Mutations in a minibinder against phosphinothricin acetyltransferase

A helical glycine, with no side chain to cover its backbone, marks the site addressed here on phosphinothricin acetyltransferase from Streptomyces. Alanines, leucines and charged residues surround it, and a strand from near the N-terminus runs alongside. The binder is a 64-residue miniprotein. All structures and binding effects are computed, not measured.

Target sequence: MHEIYETAVELVPAITDDLPGIVAIQNHTAATSHARFATRPHRMEERRDWFAQFAETGPYRMLVARRGNQVLGYACSQCYRDQDAFRETVEVSIGLGEDSRGQGLGTALYRALFGLLADEPVHVALAGIALPNDVSVALHRKFGFAEIGTFNEYAVKNGQYLSSLWMQRLQSTPFPGPDRSCLLP

Starting binder: MNVRKQLEYLYKKGKITEEEAEEFYEYYLEIKKKTKDPEEIYRPMLQRLMAKGLPLPVNFEDLD

Predicted starting complex, target first:
């Protein structure tokens, strides 16, 4: 019975057994706030398909924060669009369990996520932040995201129009980037 | 980040051997010779742990 007092919060690449905890956070956030636009609980089959994009290498990563077997939060970099032109663009997102907020865990998760991505072929990270959410905006600014613009009232949930601020982080170019627009016919 | 305490935690939890803990710590010392930037120390340590499937323990004092 002493394991609880010795178990730290651990940041780790997510495994399939973490998925129910990740989905529980997503569904709770959707049910209790406007921070996720889902209007119904996610189906586990769909989330398994979604989870399959993440790997231990490459631009698509999923990290969890755990204490023991309890998922406290997650952060991921996911495919922005399934078109070759966007292969160096990721969309990032982060979710924290209700009892895990206000303790710097979001900073820890993003520091680890961007630390893993630093040597991967990622040129742009995008984040869409449902408004209002000053905490998330501040977190993204802390990690070098700049505000690009707001999609006003573009989503509908529970009879209410919702907006998102889109933010962007350009990584320094760890690979030679194209600057040859003059090569187009 | 207190690298020695983090490696000690992994050793006590049976996640790494004493030899592996020494190897990680020597790697940390080599990185420190090259940079004083905390992110340039943190990033390669993180990457090496995660490449071996090992967690990064987070001290509650570091979550602020």
């Amino acid at each position: 019975m002493h394991e609880i007092y010795e178990t730290a919060v651990e940041l780790v690449p997510a495994i399939t057994d973490d998925l129910p905890g990740i989905v529980a956070i997503q569904n709770h956030t959707a049910a209790t706030s406007h921070a996720r636009f889902a209007t119904r609980p996610h189906r586990m089959e769909e989330r398994r398909d979604w989870f399959a994009q993440f790997a231990e290498t490459g631009p698509y990563r999923m990290l969890v924060a755990r204490r023991g077997n309890q998922v406290l939060g997650y952060a991921c970099s996911q495919c922005y669009r399934d078109q070759d032109a966007f292969r160096e663009t990721v969309e990032v997102s982060i979710g924290l369990g209700e009892d895990s907020r206000g303790q710097g865990l979001g900073t820890a998760l993003y520091r680890a996520l961007f630390g893993l991505l630093a040597d991967e072929p990622v040129h742009v990270a995008l984040a869409g932040i449902a408004l209002p959410n000053d905490v998330s905006v501040a977190l993204h600014r802390k990690f070098g995201f700049a505000e690009i613009g707001t999609f006003n009232e573009y989503a509908v949930k529970n009879g209410q129009y919702l907006s998102s601020l889109w933010m962007q982080r350009l990584q320094s170019t760890p690979f030679p980037g194209p600057d040859r627009s003059c090569l187009l016919p | 980040m207190n690298v020695r305490k983090q490696l000690e935690y992994l050793y006590k939890k049976g996640k790494i051997t004493e030899e592996e803990a020494e190897e990680f710590y020597e790697y940390y010392l080599e990185i420190k010779k090259k940079t004083k930037d905390p992110e340039e120390i943190y990033r390669p340590m993180l990457q090496r742990l995660m490449a071996k499937g090992l967690p990064l323990p987070v001290n509650f004092e570091d979550l602020d």

In the starting model, the binder's third helix lies against the target helix, with L46 over the glycine, G115. A binder loop containing P55, L56 and V58 follows target V9 to V12, and Y9 in the binder's first helix reaches target A8 and E10. Each variant is made from and compared with the baseline, the best design so far.

L56K is predicted to diminish binding sharply. In the baseline, this loop leucine rests against target L11 and shares a backbone hydrogen bond with it. The variant has no reliable placement on the target, plausibly because a charged lysine is costly to bury beside that nonpolar side chain.

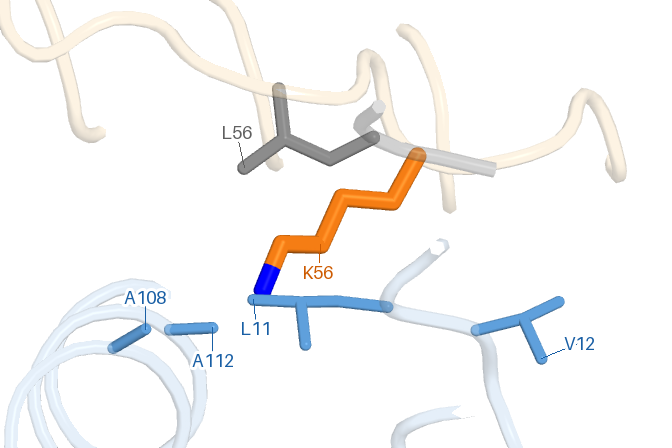
L56K is overlaid on the baseline pose near target L11, V12, A108 and A112, with the old side chain gray, the new one orange and target residues blue. Only one of the repeated predictions is pictured each time, with dashes for its possible hydrogen bonds; the text counts only contacts that most of the models share.

Y9E/V58G ranks far lower than the baseline. Binder Y9 contacts and hydrogen-bonds to target A8 and E10, while V58 pairs with the backbone of target V9 and touches V9 and L11. The variant's binding mode is uncertain. Glutamate may repel E10 and glycine may loosen the loop, but the effects cannot be separated.

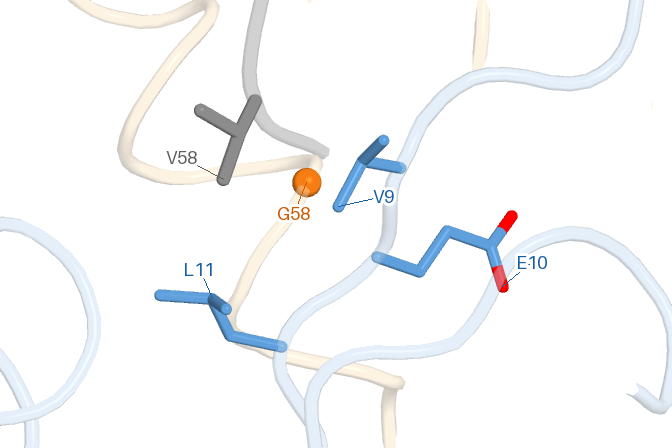
V58G is superimposed on the baseline pose beside target V9, E10 and L11.

R43K/L46F, in the third helix, also ranks much lower. Binder R43 lies across target G115 and A118, and L46 fits against target A112, G115 and L116. No dependable complex emerges after the change. A rigid ring might hold the helices apart, although the shorter lysine could also be responsible.

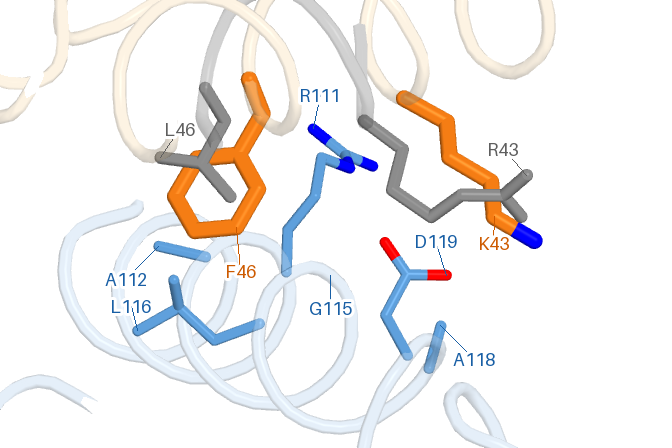
R43K and L46F appear with target R111, A112, G115, L116, A118 and D119.

V58A leaves predicted binding about the same. Alanine keeps the backbone hydrogen bond to target V9 and the packing against V9 and L11, though binder P55 loses contact with target V12. Valine's extra methyl groups therefore seem dispensable here. The mutation is not carried forward from this variant.

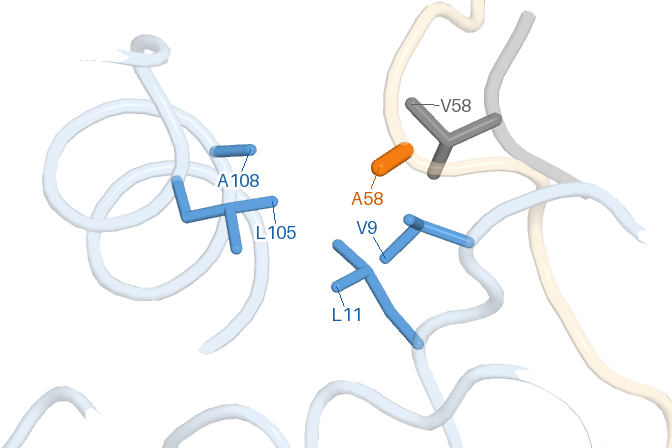
V58A is shown among target V9, L11, L105 and A108.

For R43K/L56F, the prediction is greatly diminished binding. The mutations replace the arginine over target G115 and A118 and the leucine against target L11, and the new contacts cannot be assigned with confidence. Phenylalanine may crowd the strand, but R43K occurs in both this pair and the earlier one and remains an equally possible cause.

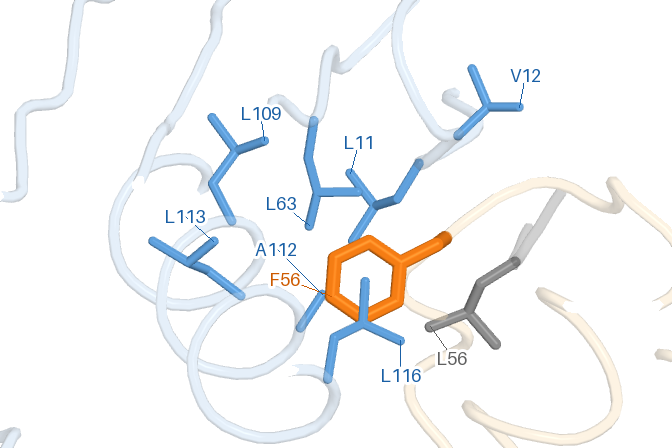
L56F is laid onto the baseline pose with target residues including L11, L63, A112 and L116.

P55I/L56G ranks far below the baseline. Binder P55 sits against target E10 and V12, just before the backbone link between binder L56 and target L11. The variant finds no convincing position. Removing a proline and adding a glycine both increase flexibility, which may make the loop harder to align with the strand.

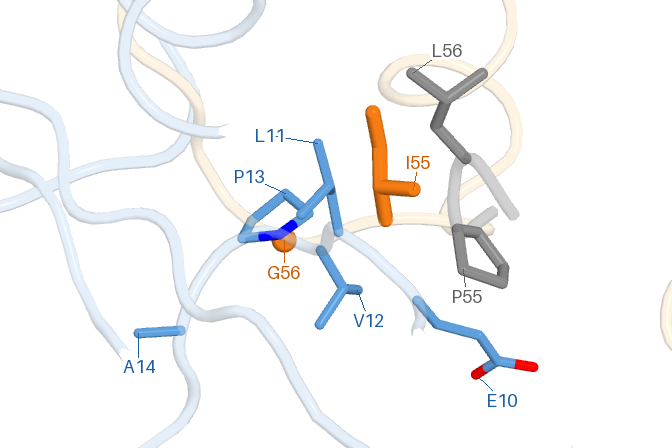
P55I and L56G are overlaid on the baseline pose along target E10 to A14.

E39A is predicted to diminish binding strongly. This third-helix glutamate forms a salt bridge with target R111, which alanine cannot make, and the variant is not reliably placed. Because the mutation stands alone, the result suggests that the charge pair helps anchor the helix.

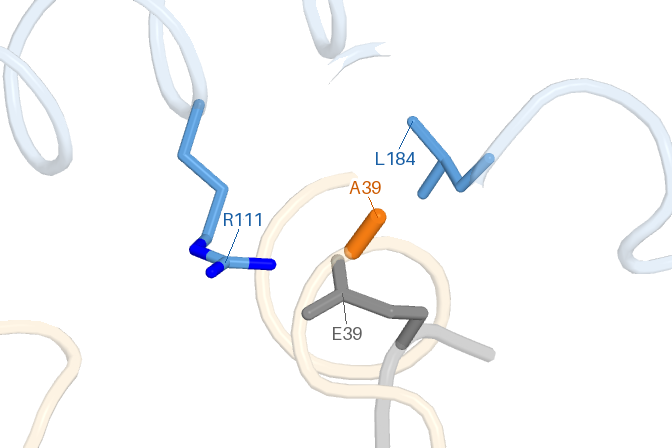
E39A is drawn with target R111 and L184.

P55V ranks much lower. Valine could in principle offer nonpolar contact to target E10 and V12 as proline does, yet the modelled complex becomes uncertain. The restraint that proline puts on the loop backbone may be what matters, a reading consistent with P55I/L56G.

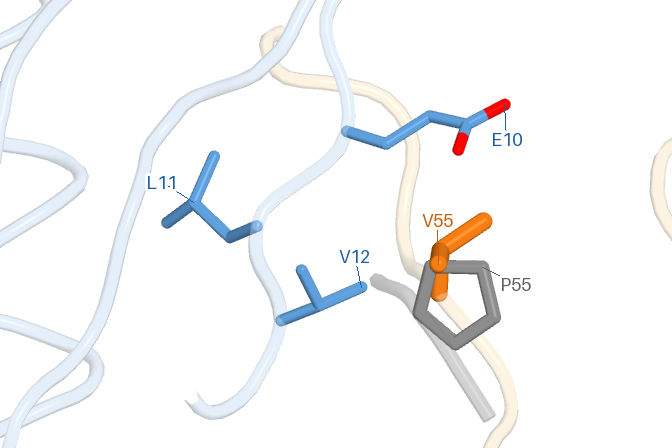
P55V appears beside target E10, L11 and V12.

L56V is predicted to boost binding and enters the baseline. Valine keeps the backbone hydrogen bond with target L11 but gives up the packing against it. Elsewhere, binder M50 gains contact with target L63, and binder Y42 no longer rests on target A112. These exchanges do not clearly explain the gain. Valine's compact, beta-branched side chain may favor a strand-like backbone, without the charge, bulk or flexibility of the other replacements tried here.

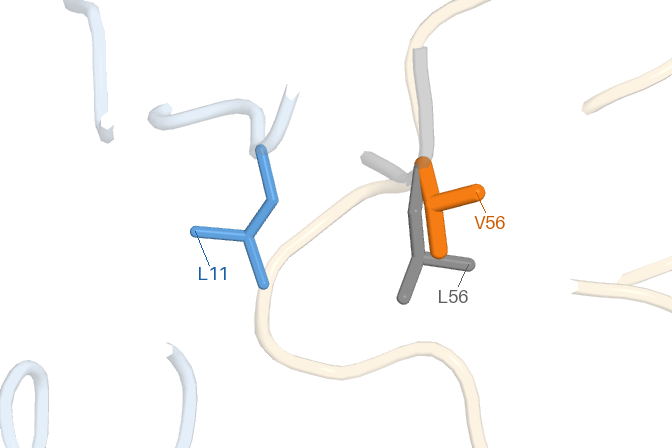
L56V is shown next to target L11.

Q47D/F60Q ranks far lower than this new baseline. There, binder Q47 hydrogen-bonds to the backbone of target G115 and to D119 and touches L116, whereas loop residue F60 only grazes target R111. The variant yields no trustworthy arrangement. Aspartate may be too short for those bonds and be repelled by D119, although a contribution from F60Q is not excluded.

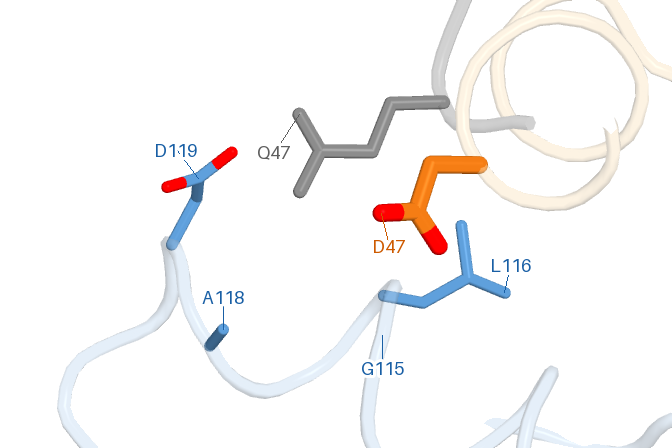
Q47D is drawn with target G115, L116, A118 and D119.

With L46A/L54K, predicted binding diminishes steeply. Binder L46 covers target A112, G115 and L116, while L54 in the loop makes only marginal contact with target V12. The new interface is unresolved. Alanine could leave a gap over the small target residues, and lysine could bring an unwelcome charge toward V12.

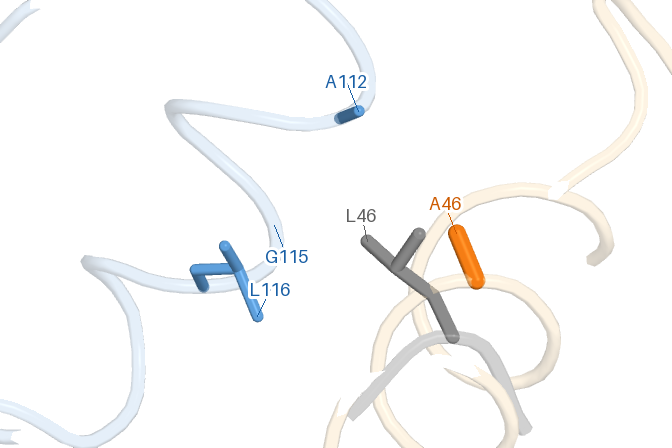
L46A appears opposite target A112, G115 and L116.

Y9N/L46I likewise ranks much lower. Binder Y9 lies against target E10 and hydrogen-bonds to it, and L46 occupies the patch around target G115. The variant cannot be positioned with confidence. Asparagine may lack the reach of tyrosine, or isoleucine's branching may fit poorly between the helices. All three replacements of L46 come with a second mutation, so a need for leucine is only suggested.

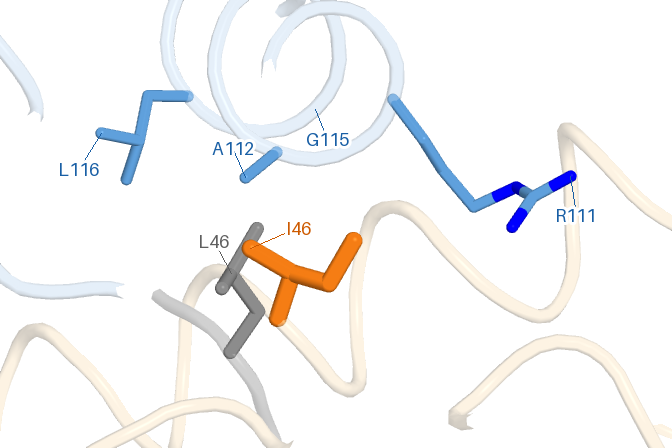
L46I is shown with target R111, A112, G115 and L116.

K15Y/M50F ranks higher, and both mutations join L56V in the baseline. Binder K15, in a loop, has no persistent target contact, whereas tyrosine leans on target E10 and hydrogen-bonds to it. In the third helix, F50 meets the same target residues as methionine (L11, V12, P13, L63 and L116), and its ring may fill that hydrophobic pocket more fully. The binder also shifts: its Y9, K12 and E39 gain packing against target A8, Y5 and R111, respectively, while its Q47 leaves target L116 and its P55 leaves target V12. Neither mutation can be credited alone.

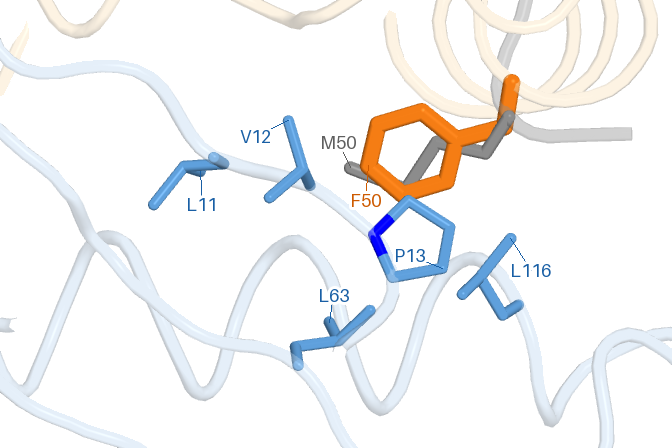
M50F is shown among target L11, V12, P13, L63 and L116.

K13L/Q47S is expected to diminish binding severely. Binder K13, in the first helix, merely brushes target Y5, while Q47 still hydrogen-bonds to target G115 and D119. No clear binding mode is obtained. Serine, like aspartate, may be too short to replace glutamine, though K13L could share the blame.

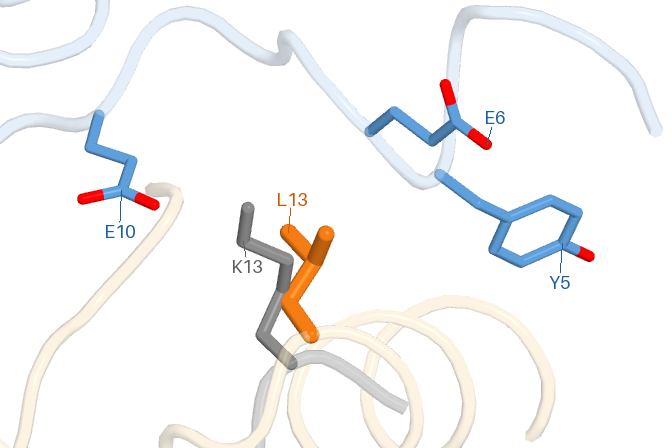
K13L is superimposed on the baseline pose near target Y5, E6 and E10.

P57I/V58A is predicted to boost binding, and both mutations are kept. Binder P57 hardly reaches target V9 and E10, but isoleucine settles against E10. A58 retains the backbone bond to target V9 and contact with V9 and L11, losing only valine's contact with target A108. Binder D62 gains a salt bridge to target R111, and binder K12 moves off target Y5. Since V58A alone is neutral in the starting design, P57I is the likelier source of the gain, perhaps by letting the loop extend along the strand, although the backgrounds differ.

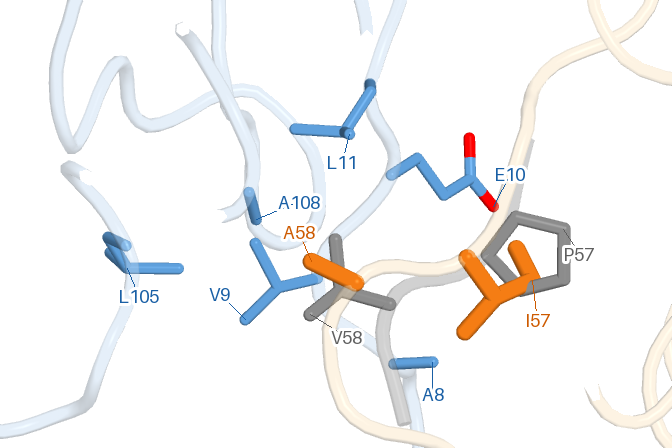
P57I and V58A appear with target A8 to L11, L105 and A108.

The best design overall carries K15Y/M50F/L56V/P57I/V58A. It ranks far higher than the starting binder, and its interface is predicted with confidence.

Final binder: MNVRKQLEYLYKKGYITEEEAEEFYEYYLEIKKKTKDPEEIYRPMLQRLFAKGLPVIANFEDLD

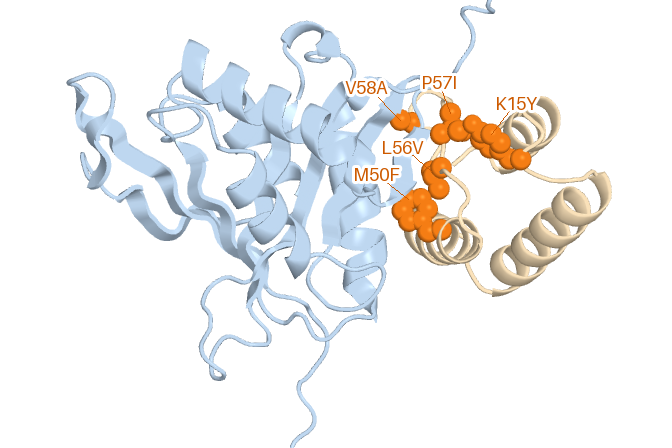
The whole final complex shows the target in pale blue and the binder in pale orange, with side chains that differ from the start as orange spheres.

Against this target, the predictions favor a binder helix with a nonpolar center and polar anchors. Binder L46 covers the surface around target G115, supported by Y42 and R43, and a large hydrophobic residue at 50 occupies the pocket between strand and helix. Acidic residues at binder 39 and 62 pair with target R111, with direct evidence for the importance of E39, and a long, neutral hydrogen-bonding side chain at 47 reaches target G115 and D119.

Along the strand, the predictions favor backbone hydrogen bonds to target L11 and V9 from a loop with proline at 55, valine at 56, isoleucine at 57 and a small nonpolar residue at 58, while binder tyrosines at 9 and 15 engage target E10. The clearest changes to avoid are lysine at 56 and the loss of E39 or P55. Paired mutations argue more tentatively against glycine in the loop, an aromatic ring at 56, shorter side chains at 9 or 47, and replacing R43 or L46.